Interface edits in a minibinder against the enamine deaminase RidA

An arginine on a helix of the target, RidA from Pseudomonadota, offers a binder both a positive charge and a long aliphatic stem. Small and hydrophobic residues precede it on that helix, with glutamates and a polar loop nearby.

Target sequence: MLKLHVLDQLYRHSSNVAHGVEVPAGARLLFTNGQVGTRPDGVTPGTTAEQTEVAFERLRAVLRAAGMGFADVVRFDVYFTDRADVPTFVAIRDRVMGGHKPGATLIVVQGLARPELKIEIEAVAAKVD

Starting 77-residue binder: GRYRLIDYAVFEDGDDVRVVGVLQDPDKEDDPYAAKAAEFRLYDDGFRFLYEAVDRDDVRDVIERLADRVRRELRAR

The two are predicted to dock like this:
């Protein structure tokens, strides 16, 4: 379905990403809103690990509403408020993705919309039915 | 073991407690892509691995300490 391009001639910072992900003709596309680590009750947990897990569960729900799953993710764009939190995201992503290796951009920013937010994840997904 | 705990998350669903630990190899602290996750189900007197990206022998001690920490945190509620 998705075609993953991993190019031996290019530097590869992680074995868990592709250099490019090609979407086949006729695929449905889903562009998610940015997902933050706020639970349904409005509480944002204090750790990046908990916020990351919540953000992925929110992404899973959005994907499921479109009849998709994490295997259909083309790429993530991920925003952190602290560089020290990147390892936490990487470890959790690798577990959640189950071997699927989409594209990703990870950026440390000055802040997110609310001061307690440590991470925000947006995704593009694609599926041929 | 050799891995250090750098973060963790706790999930409760009724009586079921699931924990995700984020572990770093001290020899690779300059590489943020080297961090690994371990997930386990927590019981009152033990735990069971659900997922681990590293050899259980390399992380069992740190996971046992995490399990003890989470039990204490839950009892304090």
């Amino acid at each position: 379905m998705l075609k993953l391009h991993v190019l031996d001639q290019l530097y590869r910072h992680s074995s868990n990403v592709a250099h490019g992900v090609e979407v086949p003709a006729g695929a449905r596309l889903l562009f998610t809103n940015g997902q933050v680590g706020t639970r349904p009750d409005g509480v944002t947990p204090g750790t990046t690990a908990e916020q990351t897990e919540v953000a992925f569960e929110r992404l899973r729900a959005v994907l499921r509403a479109a009849g998709m799953g994490f295997a259909d993710v083309v790429r993530f764009d991920v925003y952190f408020t602290d560089r020290a939190d990147v390892p936490t995201f990487v470890a959790i992503r690798d577990r959640v993705m189950g071997g699927h290796k989409p594209g990703a951009t990870l950026i440390v920013v000055q802040g997110l919309a609310r001061p307690e937010l440590k991470i925000e994840i947006e995704a593009v997904a694609a599926k041929v039915d | 073991g050799r891995y250090r705990l750098i973060d963790y998350a706790v999930f409760e669903d009724g009586d079921d407690v699931r924990v995700v630990g984020v572990l770093q190899d001290p020899d690779k602290e300059d590489d943020p892509y080297a961090a690994k996750a371990a997930e386990f189900r927590l019981y009152d007197d033990g735990f069971r691995f659900l997922y681990e990206a590293v050899d259980r022998d390399d992380v069992r001690d740190v996971i046992e300490r995490l399990a003890d920490r989470v039990r204490r945190e839950l009892r304090a509620r």

All structures and binding effects described here are computed, not measured. Each step edits the running best, initially the starting binder.

Step 1 makes D7L and K36R. Binder D7 hydrogen-bonds to the backbone of target A49 and touches T88, while binder K36 grazes target A91. Predicted binding is greatly weakened relative to the running best. No reliable pose emerges, plausibly because leucine cannot supply that hydrogen bond, although K36R is not tested separately.

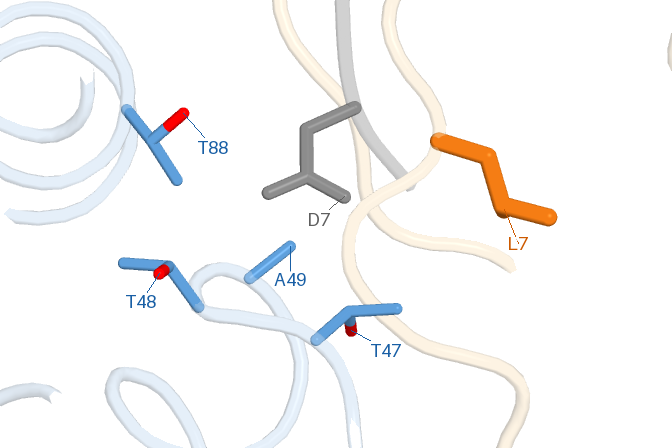
D7L overlaid on the earlier pose, with the old side chain gray, the new one orange, and target T47, T48, A49 and T88 blue. The close-ups each come from a single predicted structure, whose polar contacts are dashed; the text follows the consensus of the predictions, so the two can differ.

Step 2 pairs Y8K with V22A. Binder Y8 skims target T47, A49 and E50, and binder V22 rests against target T88 and I92. The pair strongly disfavors modelled binding. The complex is uncertain, but alanine may leave a gap against the helix.

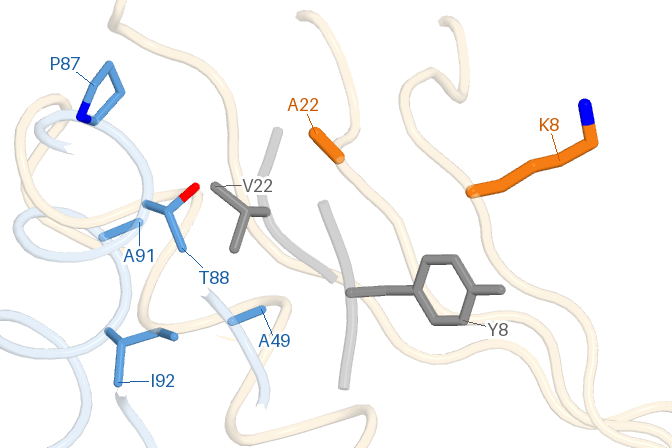
V22A and Y8K overlaid on the earlier pose, near target A49, T88 and I92.

Step 3 combines F11L, Y33F and A35P. The old residues touch, respectively, target E53; H13, S14 and V90; and P87. Predicted affinity hardly moves, and the edits are set aside. Each replacement keeps similar partners, with binder F33 exchanging target S14 for S15, which suggests that the tyrosine hydroxyl is dispensable here.

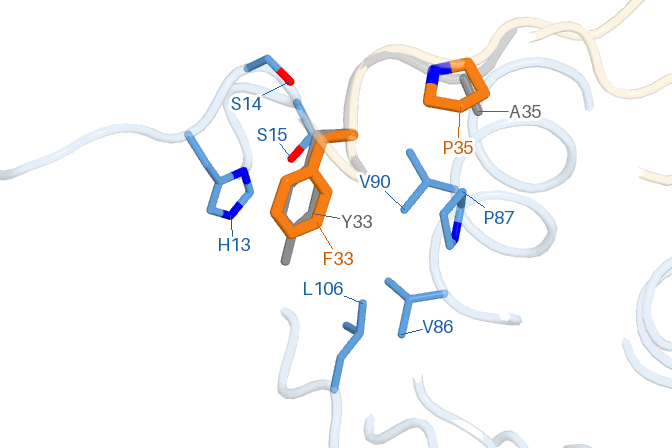
Y33F and A35P beside target H13, S14, S15, P87 and V90.

Step 4 makes F11Y, facing target E53, and Y33S, facing target H13, S14 and V90. Swapped into the running best, they impair computed binding. Binder Y11 gains a hydrogen bond to target E53, and backbone hydrogen bonds form nearby, but binder S33 retains only target S14. Losing the ring's packing probably outweighs these polar gains.

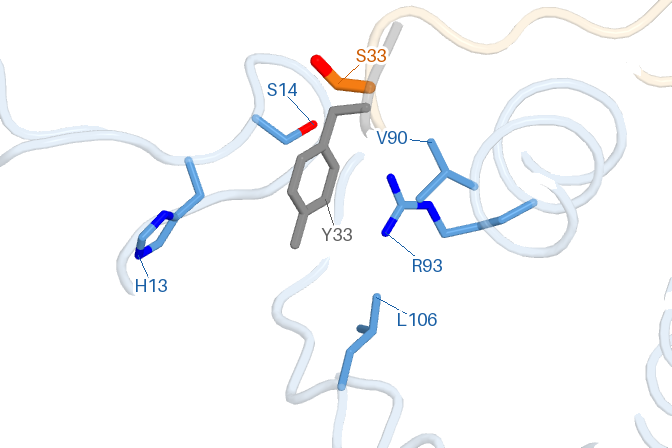
Y33S with target H13, S14 and V90.

Step 5 introduces A9S, P32Y and Y33F. Binder A9 meets target A49 and E50, P32 meets target V86 and P87, and Y33 meets target H13, S14 and V90. Predicted binding weakens. These contacts persist, binder Y32 adds target R83, and F33 gains a backbone hydrogen bond to target S14, so the contacts do not explain the decline.

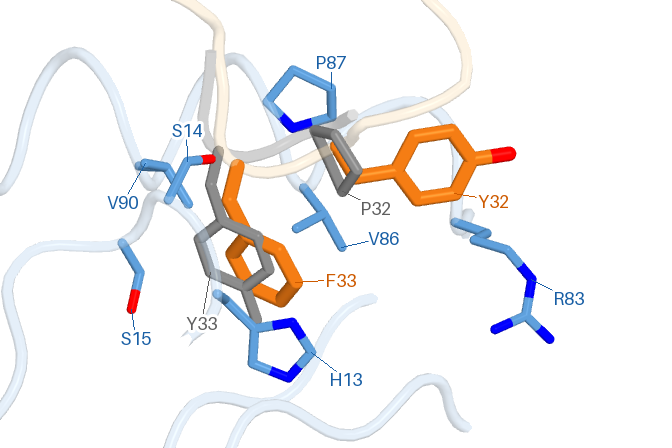
Y33F and P32Y with target H13, S14, R83, V86 and P87.

Step 6 makes Q24M and A35G. Binder Q24 only brushes target P87, whereas binder A35 sits against it. The pair favors predicted binding and is carried forward. Binder M24 now lies against that proline while G35 makes only light contact, and binder P32 and Y33 lose target P87 and V90, respectively. Methionine may suit the nonpolar proline ring better than glutamine, although neither edit is isolated.

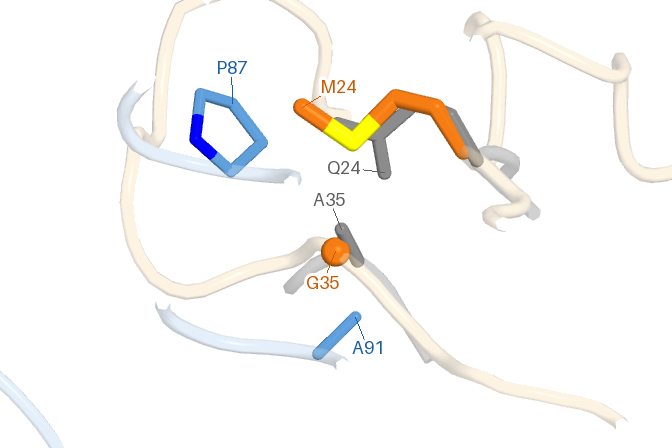
A35G and Q24M beside target P87 and A91.

Step 7 combines G1R, F11L and P32L. Binder G1 has no lasting target contact, F11 touches target E53, and P32 touches target V86. Computed affinity moves upward, and all three edits are kept. Binder R1 stays off the interface and L11 keeps the same partner, while L32 spans target R83, V86 and P87. This broader packing is a plausible contributor.

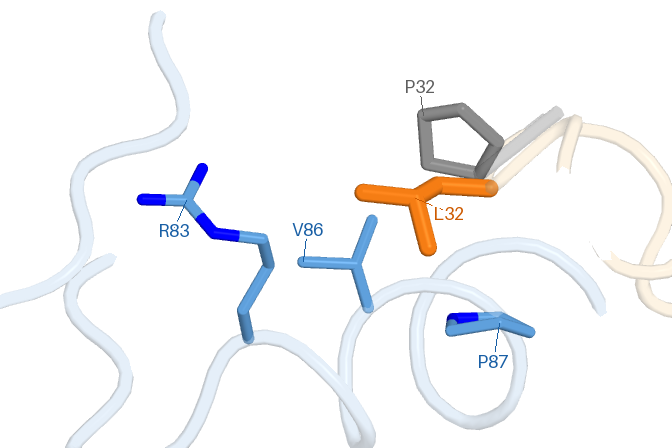
P32L with target R83, V86 and P87.

Step 8 makes L32Y, Y33R and G35V in the binder loop. L32 covers target R83, V86 and P87; Y33 now meets target H13, S14 and L106; and G35 skims target P87, V90 and A91. Together the edits severely impair modelled binding. Y32 trades target R83 for V90, R33 keeps only target H13, and V35 presses on target P87. Lost aromatic packing and added bulk may unseat the loop.

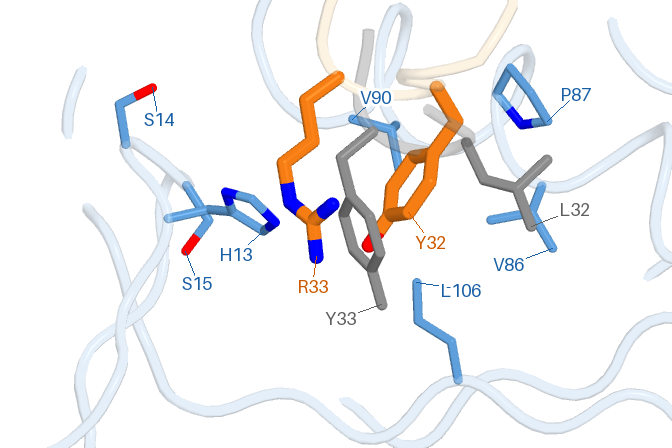
L32Y and Y33R among target H13, S14, V86, P87 and V90.

Step 9 introduces D7S, V22A and L32N. Binder D7 bonds to the target A49 backbone, V22 touches target T88 and A91, and L32 covers target R83, V86 and P87. Predicted binding is much weaker, with no dependable pose. Positions 7 and 22 also figure in steps 1 and 2, consistent with anchoring roles, though never as lone edits.

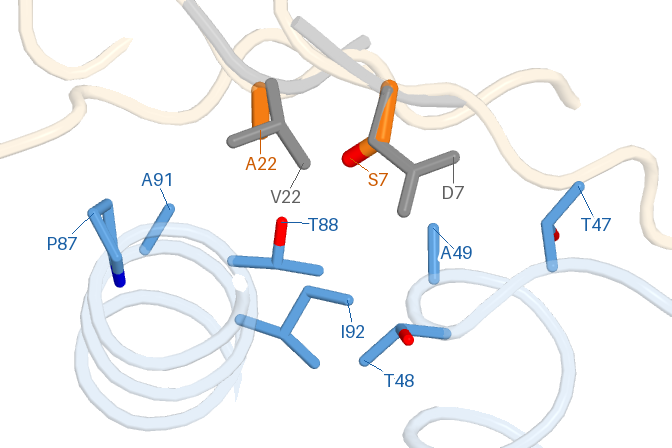
D7S and V22A overlaid on the earlier pose, near target A49, T88, A91 and I92.

Step 10 pairs L32Y with E39R. Binder L32 contacts target R83, V86 and P87, and binder E39 forms a salt bridge with the target's helical arginine, R95. The pair disfavors computed binding. Binder Y32 keeps the same partners, but R39 brings positive charge beside target R95, which also loses contact with binder A37. Repulsion is a likely cause, although tyrosine at 32 accompanies earlier declines too.

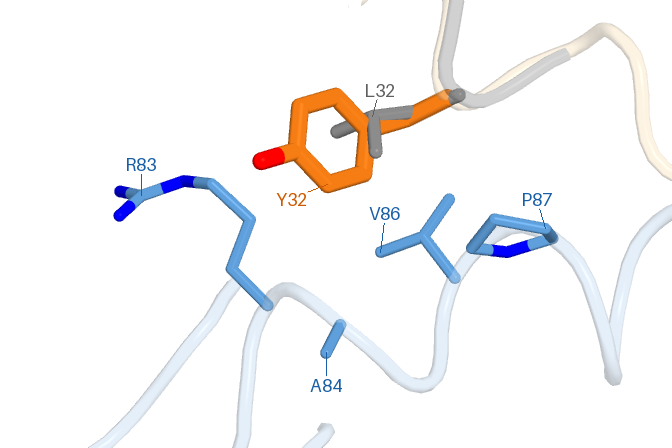
L32Y with target R83, A84, V86 and P87.

Step 11 makes P26A and Y43R, at binder positions without persistent target contact. Predicted affinity stays about level, and neither edit is kept. The new residues also remain clear of the target, which may explain the indifference.

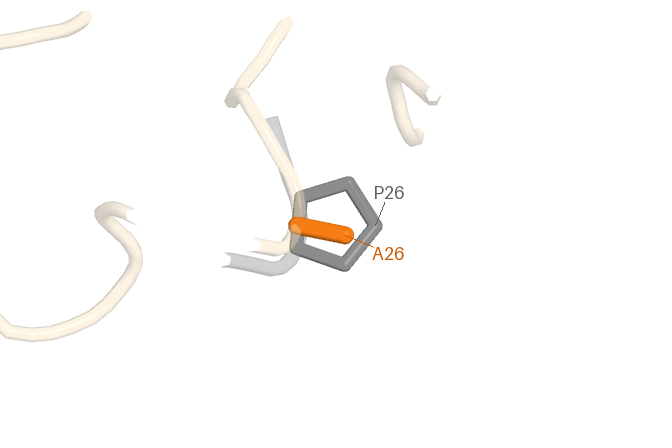
P26A, with no target residue close enough to draw.

Step 12 makes L5N and P26V, again at positions without persistent target contact. Swapped into the running best, they boost predicted binding and are retained. Neither new residue engages the target, but binder V20 gains contact with target R95, D31 hydrogen-bonds to target S14, and Y33 reaches target S15. An indirect adjustment of the binder is possible, though its mechanism is unclear.

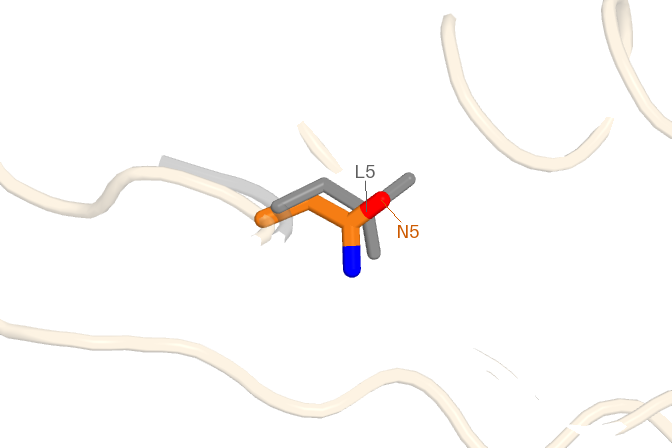
L5N, with no target residue in drawing range.

Step 13 combines Y33R, G35S and E39N. Binder Y33 lies along target H13, S14 and S15, G35 skims target P87, V90 and A91, and E39 pairs with target R95. Modelled binding weakens sharply. Binder R33 hydrogen-bonds to target H13 and S14, and S35 to the target backbone at P87 and A91, but binder N39 forms no salt bridge. The new bonds apparently cannot offset losing the ring, the charge pair and some neighbouring packing.

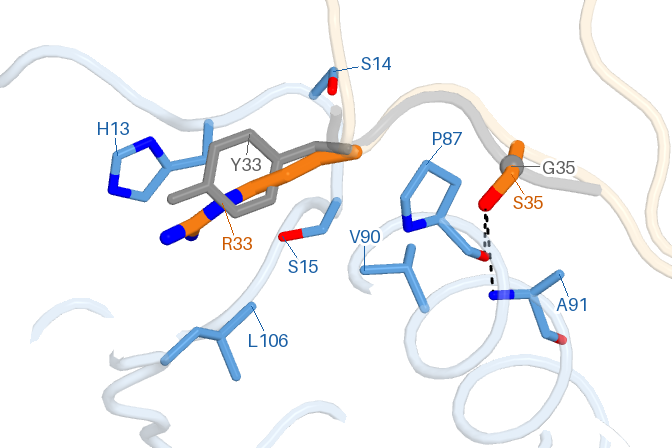
Y33R and G35S with target H13, S14, P87, V90 and A91.

Step 14 makes D31L, Y33L and G35L. Binder D31 hydrogen-bonds to target S14, Y33 lines the same target loop, and G35 grazes the helix around target P87. These edits strongly disfavor predicted binding, and no trustworthy pose results. Leucine offers neither a polar group nor a ring, and may crowd position 35.

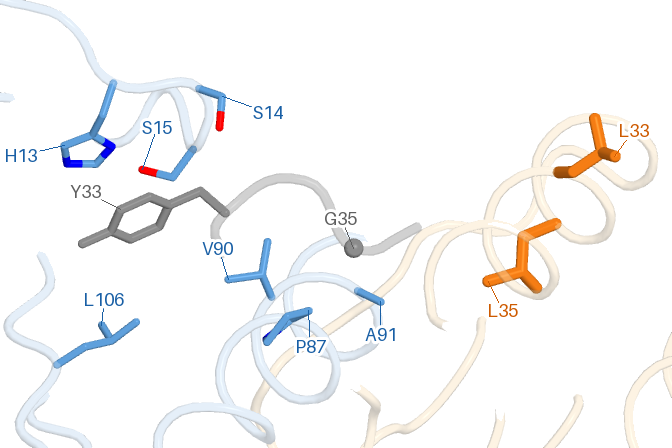
Y33L and G35L overlaid on the earlier pose, near target H13, S14, P87 and A91.

Step 15 introduces V10K, Y33Q and Y51F. Binder V10 bonds through its backbone to target E50, Y33 touches target H13, S14 and S15, and Y51 leans on target R95. Computed affinity falls steeply. Without a reliable pose the cause is uncertain, although every variant so far lacking a ring at binder position 33 fares worse.

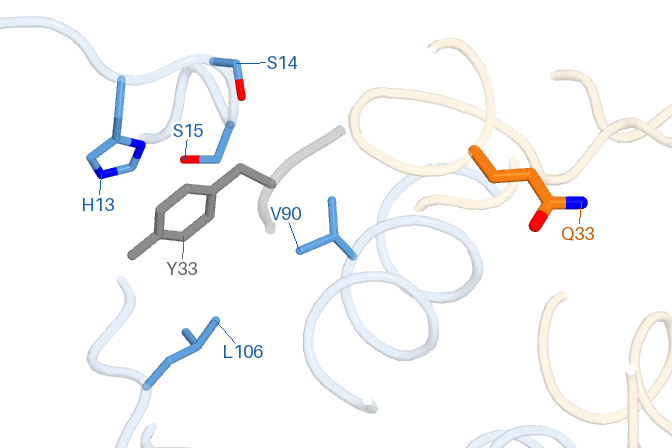
Y33Q overlaid on the earlier pose, near target H13, S14 and S15.

Step 16 makes Y8E, E39R and Y51W. Binder Y8 lightly touches target T47, A49 and E50, while binder E39 and Y51 both engage target R95. The edits greatly impair predicted binding and leave the pose unresolved. Like charges near target E50 and R95 may repel, and tryptophan may fit poorly.

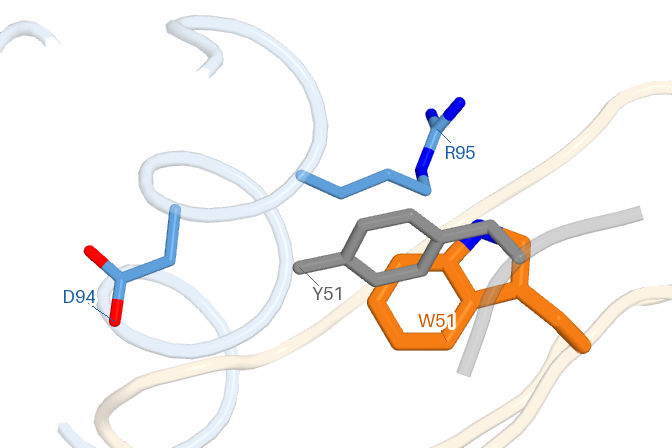
Y51W overlaid on the earlier pose, beside target D94 and R95.

The overall best is the step 12 design, carrying G1R, L5N, F11L, Q24M, P26V, P32L and A35G. It is predicted to bind far better than the start, with a confidently modelled interface.

Final sequence: RRYRNIDYAVLEDGDDVRVVGVLMDVDKEDDLYAGKAAEFRLYDDGFRFLYEAVDRDDVRDVIERLADRVRRELRAR

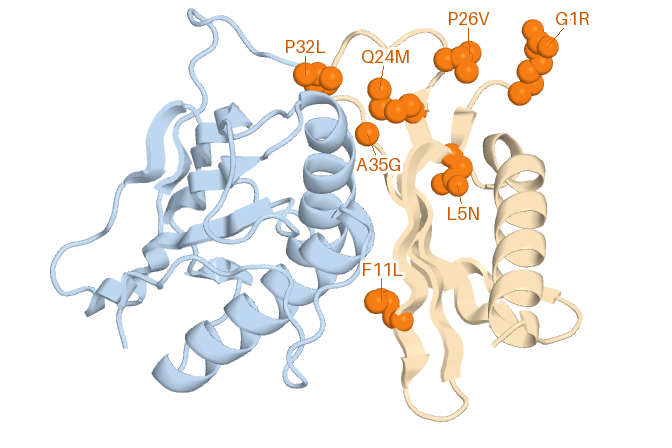
The final complex, with the target pale blue, the binder pale orange, and side chains differing from the start as orange spheres.

Because the edits come in groups, preferences at single positions are inferences. On the binder strands, the predictions favor aspartate at 7 to hydrogen-bond with target A49 and T88, valine at 22 against target T88, A91 and I92, and methionine at 24 against target P87. Binder A9, V10 and L11 line the target helix from A49 to E53. Target R95 is best served by glutamate at binder position 39, with packing from binder V20, A37 and Y51.

In the binder loop, the predictions favor aspartate at 31 for target S14, leucine at 32 for target R83, V86 and P87, an aromatic ring at 33 for the target loop around H13, and glycine at 35. They argue against replacing binder D7, shrinking V22, placing tyrosine at 32, removing the ring at 33, putting branched side chains at 35, or reversing the charge at 39. Extra hydrogen bonds do not appear to repay the loss of these packing and charge interactions.